The target is a helix-turn-helix DNA binding domain protein.

Target sequence: MLEIRKQLVGFAKKIDSLSDACEVLEWARGQDGMAFTVVARADGAVHMQFEGVTVATVHPEFGKWLVFDGIKAEVLSDAEFDREGVAGGVVS

Starting binder: GLLVRAFATVLGSVDEVLRRLRRVAPRLRVWRDRNPRGHTELYLQFELPNGPRDPLIVQAFYDVLRRQVAAGEVADDVWVKVRLAPQ

Folding the sequences together gives this model.
Amino acid sequence: MLEIRKQLVGFAKKIDSLSDACEVLEWARGQDGMAFTVVARADGAVHMQFEGVTVATVHPEFGKWLVFDGIKAEVLSDAEFDREGVAGGVVS
Amino acid sequence: GLLVRAFATVLGSVDEVLRRLRRVAPRLRVWRDRNPRGHTELYLQFELPNGPRDPLIVQAFYDVLRRQVAAGEVADDVWVKVRLAPQ
């Protein structure tokens, strides 16, 4: 039996604008091999796609946190973000 | 139909919009996908290496699009897809 070790790389970022969402693309480029696409709809919805699959939808006008652990994404309010202890993590 | 009108309204002229975007952001590749899912997809792909202003260019374009939709000048079935070129 071979034991292997995997390292997951993630982020937490508050999304107040499309520009904030697009900064995820810049972060992903620095993580070598991570493929994100930001899909902005004219009605204000922004889909975050990882490897072609939508993993989260944000509405930047609501100012919520996007948290990604390398596989799954969550969208959290400020209160939820503080309560889950991710405050003070990697925040740009 | 309605999709054809929305497409023409958003872009005015496909060639003109593409010319404008390429002039403002020469390292930004822009193209349109011909409505494979019942909406218009406009791809904005940043070629490497990009400057630090790439998200601001996308934000400025999207702000104009949102204003035009709010003014009733553009239908709201346009999707803007932003990605980086593969390394």
């Amino acid at each position: 039996m071979l034991e292997i070790r995997k390292q997951l790389v993630g982020f937490a970022k508050k999304i107040d604008s499309l520009s904030d969402a697009c900064e995820v693309l810049e972060w992903a480029r620095g993580q070598d091999g991570m493929a994100f696409t930001v899909v902005a709809r004219a009605d204000g919805a922004v889909h975050m796609q990882f490897e072609g699959v939508t993993v989260a939808t944000v509405h930047p006008e609501f100012g919520k946190w996007l948290v990604f652990d390398g596989i799954k994404a969550e969208v959290l309010s400020d209160a939820e973000f503080d309560r889950e202890g991710v405050a003070g993590g990697v925040v740009s | 139909g309605l999709l054809v009108r929305a497409f023409a309204t958003v872009l005015g002229s496909v060639d003109e919009v593409l010319r404008r975007l390429r002039r403002v952001a020469p390292r930004l590749r822009v193209w349109r996908d011909r409505n494979p899912r019942g909406h218009t997809e406009l791809y904005l792909q940043f070629e490497l290496p990009n400057g630090p202003r790439d998200p601001l260019i996308v934000q400025a374009f999207y702000d104009v699009l949102r204003r035009q939709v709010a003014a009733g000048e553009v239908a709201d079935d346009v999707w803007v897809k932003v990605r980086l070129a593969p390394q």

All structures and changes in binding described here are computational predictions, and none has been checked by experiment.

The first mutant combines Q59H and V69M in the binder's second helix. Q59 packs against target L18 and S19 and hydrogen bonds to their backbone, while V69 only grazes target A42. Predicted binding is greatly reduced, and no reliable pose emerges. Histidine may be unable to reproduce glutamine's backbone bonds, though the methionine could also be responsible.

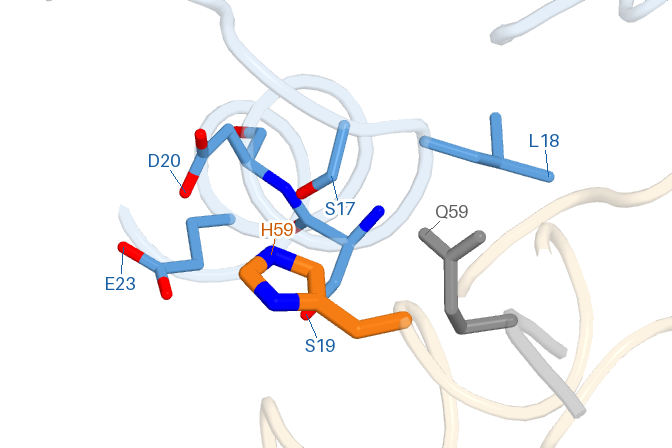
Q59H laid onto the earlier pose near target L18 and S19, with the old side chain gray, the new one orange and target residues blue. Each close-up shows one of several predicted models, with close polar atoms joined by dashes; the description keeps to bonds found in a majority of the models.

K81E reverses a charge on the binder's fourth strand, where the lysine rests on target V39. The modelled interaction gets stronger. Glutamate lies across both T37 and V39 of the target, and binder L2 picks up target L25, although a few contacts elsewhere drop away. No salt bridge appears, so a better fit along the strand is a plausible explanation. This becomes the parent sequence, the best design so far and the basis for further edits.

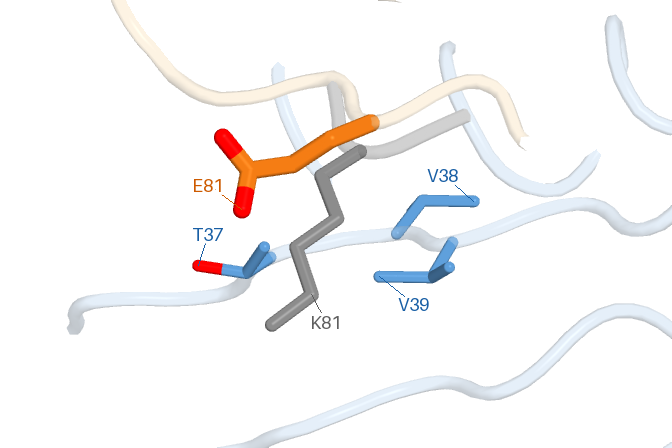
K81E with target T37, V38 and V39.

L2E and N50F come together, replacing a first-strand leucine that packs on target L25 and a loop asparagine that hydrogen bonds to target R29. The pair is predicted to weaken binding sharply. The pose shifts, E2 finds no steady partner, and F50 settles against target C22 and E26. Losing either the hydrophobic contact or the bond to R29 could account for this.

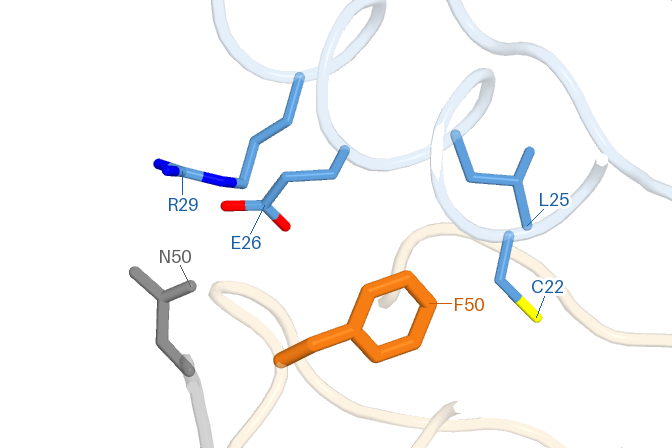
N50F with target C22, L25, E26 and R29.

E81R and R83K both alter the fourth strand, where E81 covers target T37 and V39 and R83 brushes target L25, F36 and T37. Predicted binding is much weaker. R81 keeps only V39, K83 remains peripheral, and binder L2 loses target L25. That resembles the arrangement with lysine at 81, which casts suspicion on the restored positive charge without clearing R83K.

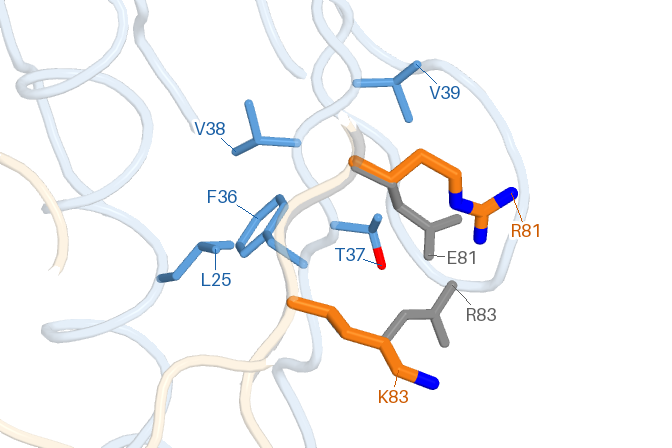
E81R and R83K with target L25 and F36 through V39.

L2A and L84V shorten two binder leucines that share target L25, with L84 also reaching target R29. Together they are predicted to be very harmful. V84 retains both partners, but A2 has no consistent contact. Thinner hydrophobic cover over L25 is a likely cause, though the two edits cannot be separated.

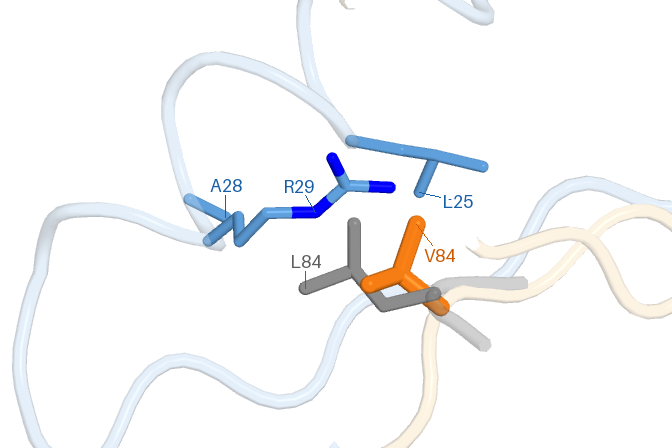
L84V with target L25, A28 and R29.

The next mutant carries L56F and V80D. Helical L56 hardly reaches target S19, whereas V80 pairs its strand backbone with target A40. The modelled interaction gets far weaker, and the binder cannot be placed with confidence. Aspartate is a poor strand former and costly to bury, so it is the likelier culprit, but the phenylalanine may contribute.

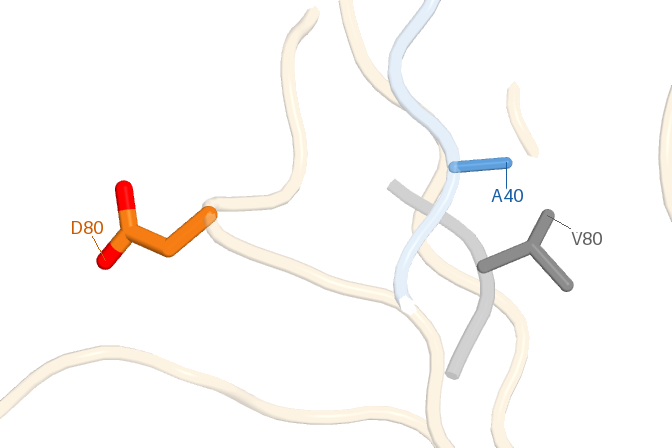
V80D laid onto the earlier pose beside target A40.

V78K changes the binder loop leading into the fourth strand, where valine makes a backbone hydrogen bond with target A42. Predicted binding falls steeply. That bond survives, but the one from binder R66 to the A42 backbone is lost. Perhaps the added positive charge unsettles the arginine.

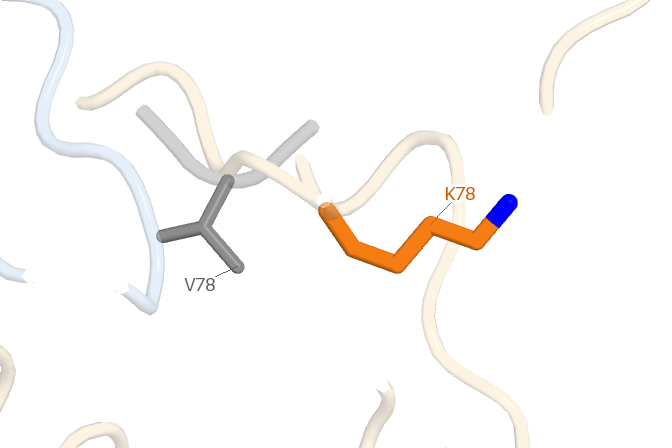
V78K with the old binder laid onto the new pose, where no target residue is close enough to be drawn.

L2P puts proline in the binder's first strand, in place of the leucine lying against target L25. It is predicted to be severely harmful, leaving no dependable pose. Like glutamate and alanine at this position, proline takes away leucine's hydrophobic reach, and it may distort the strand as well.

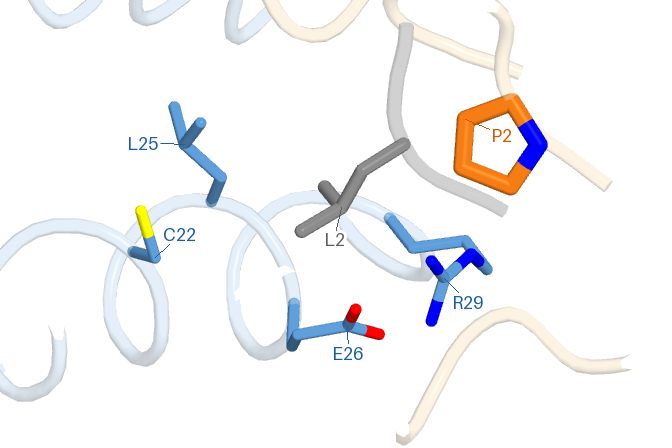
L2P laid onto the earlier pose near target C22, L25, E26 and R29.

Q59E is paired with V78F. In the parent sequence, Q59 bonds to the backbone of target L18 and S19 and packs on S19, and V78 shares a backbone bond with target A42. Predicted binding is greatly improved. E59 packs on both L18 and S19 and keeps the S19 bond, while F78 adds side-chain contact with A42. Binder R66 now packs on A42 too, and binder Y62 on target R41. A carboxylate should suit the exposed backbone amides at the start of the target helix, and the ring probably fills space beside A42, but neither edit can take sole credit. Both enter the parent sequence.

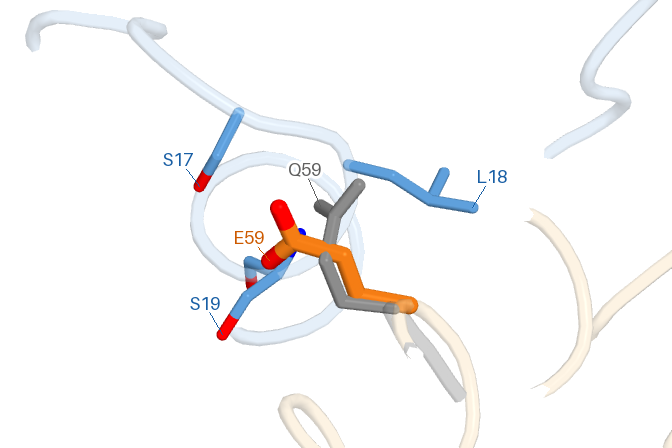
Q59E with target S17, L18 and S19.

V80L and L84Y enlarge two fourth-strand residues: V80, backbone-paired with target A40, and L84, seated on target L25 and R29. The modelled interaction gets weaker. L80 gains packing on A40, but Y84 holds only R29, and the hydrogen bonds from binder G1 and N50 to R29 disappear. The extra bulk at either site may disturb the fit.

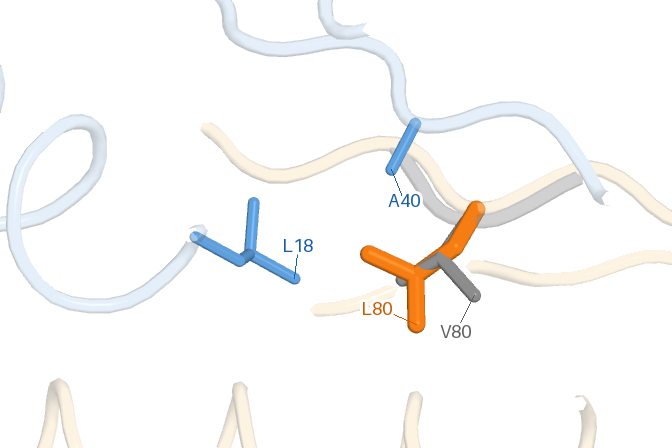
V80L with target L18 and A40.

R83S trims a binder arginine that only skims target L25, F36 and T37. Predicted binding is reduced. Serine makes the same marginal contacts, so the interface offers no clear explanation.

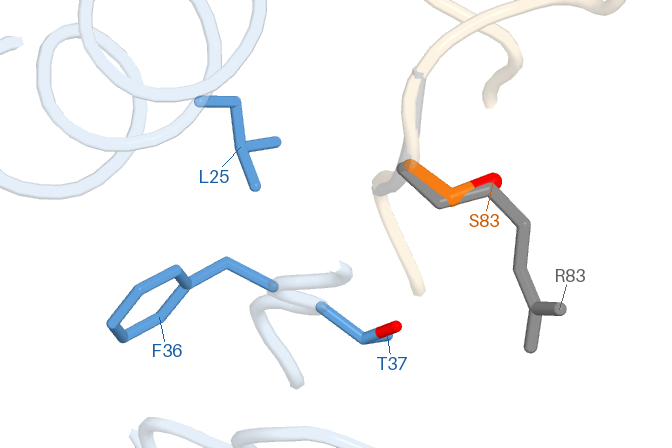
R83S with target L25, F36 and T37.

E81S replaces the binder glutamate spanning target T37 and V39. The edit is predicted to weaken binding greatly, and no convincing pose remains. Simply avoiding lysine's positive charge seems insufficient, so glutamate's length, its negative charge or both probably matter.

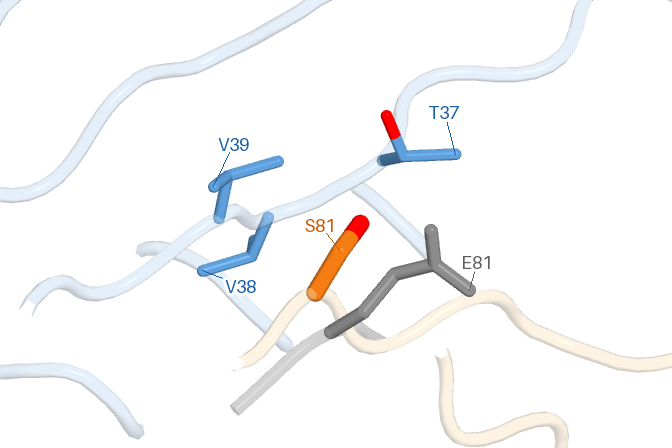
E81S with target T37, V38 and V39.

E59G and D77Y alter the helical glutamate that grips target L18 and S19 and a loop aspartate at the fringe of target A42. Predicted binding is far weaker. Glycine scarcely meets L18 or S19, Y77 stays marginal, and bonds from binder G1 to target R29 and binder Y62 to target G44 are lost. Removing the side chain at 59, with glycine's tendency to loosen helices, is the more obvious suspect, although D77Y is not excluded.

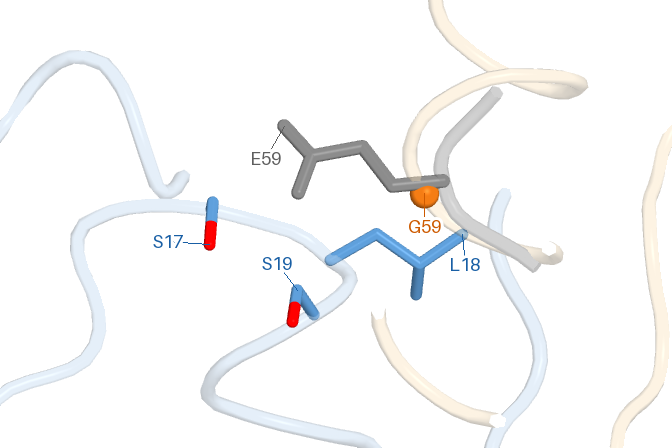
E59G with target S17, L18 and S19.

E59D keeps the charge but takes one methylene from the side chain that bonds to the target S19 backbone. This is predicted to be harmful. Aspartate still packs on L18 and S19, but the hydrogen bond is gone, as is that from binder N50 to target R29. Reach appears to matter here, beyond charge alone.

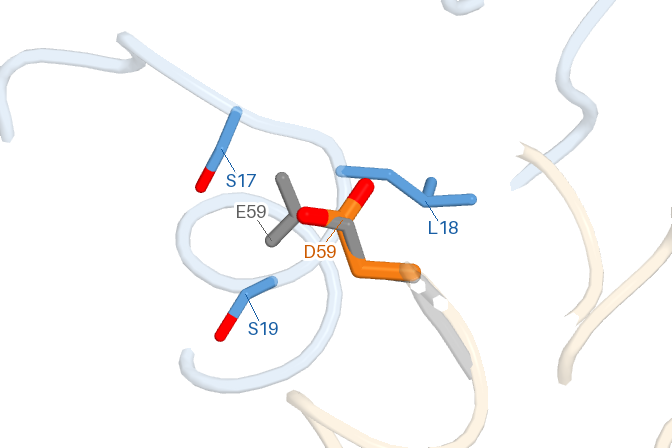
E59D with target S17, L18 and S19.

V80L now appears alone, at the binder valine whose backbone pairs with target A40. The modelled interaction gets much weaker. Leucine preserves the pairing and adds packing on A40, but neighbouring binder E81 loses target V39. Valine's compact, β-branched shape, which both leucine and aspartate lack, may keep this strand properly seated.

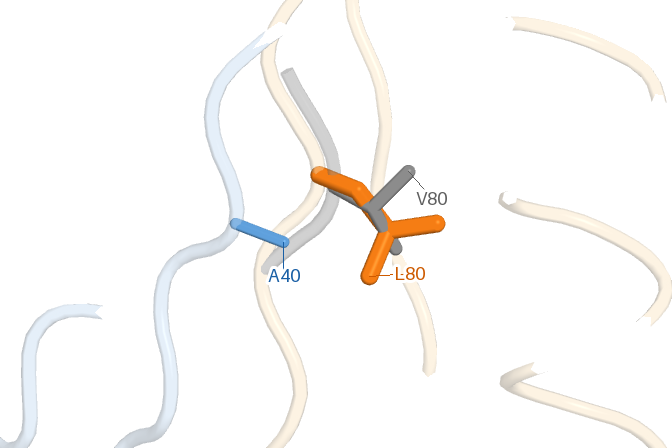
V80L with target A40.

E81R is also tried by itself, replacing the binder glutamate over target T37 and V39. Predicted binding is greatly reduced, with no trustworthy pose. Arginine is thus enough to do damage without R83K. Since lysine and serine also fare worse than glutamate, the site seems to prefer a long acidic side chain.

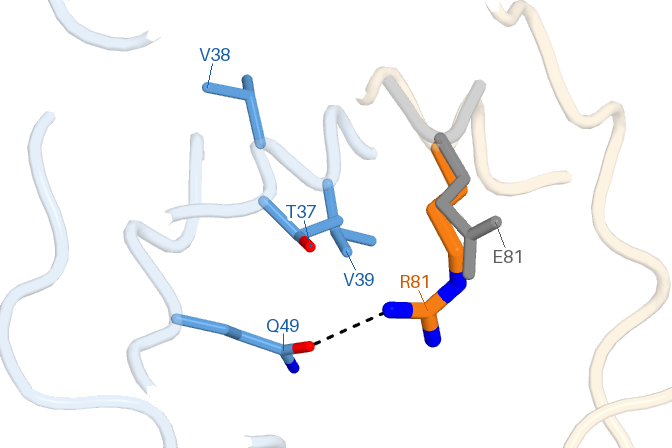
E81R with target T37, V38, V39 and Q49.

The best design overall carries K81E, Q59E and V78F. Its interface is confidently modelled, and its predicted binding is much stronger than that of the starting binder.

Final binder: GLLVRAFATVLGSVDEVLRRLRRVAPRLRVWRDRNPRGHTELYLQFELPNGPRDPLIVEAFYDVLRRQVAAGEVADDFWVEVRLAPQ

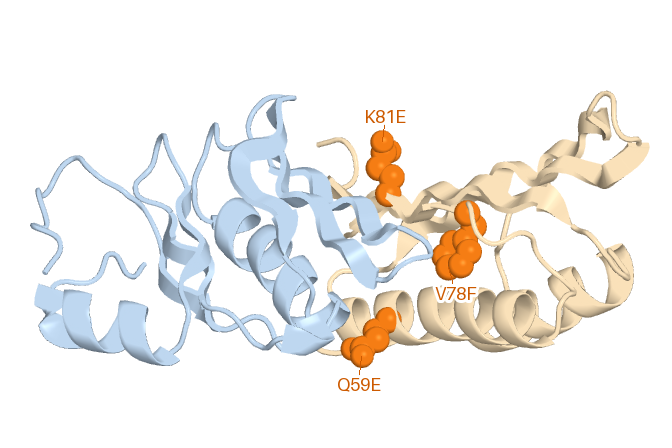
The final complex, with the target pale blue, the binder pale orange and side chains that differ from the start shown as orange spheres.

The predictions favor a binder that pairs with the edge of the target's strand while covering the adjacent helix. Binder F78, V80 and V82 make the backbone bonds to target A42, A40 and V38. Along this stretch, the models prefer valine at 80 and glutamate at 81, and the best design has an aromatic ring at 78, a gain seen only alongside Q59E. Binder Y62 and R66, never varied, add bonds to the target backbone at R41, A42 and G44.

On the target helix, the predictions favor glutamate at binder position 59, long enough to reach the S19 backbone, and hydrophobic cover over L18, C22 and L25. That cover comes from binder P55, V58 and V82 and the leucines at 2 and 84, with N50 bonding to target R29 nearby. The models argue against lysine at 78, basic residues or serine at 81, leucine at 80, a shorter side chain at 59, proline at 2 and serine at 83. An added contact is no guarantee of stronger predicted binding, particularly when it comes at the expense of a neighbour's.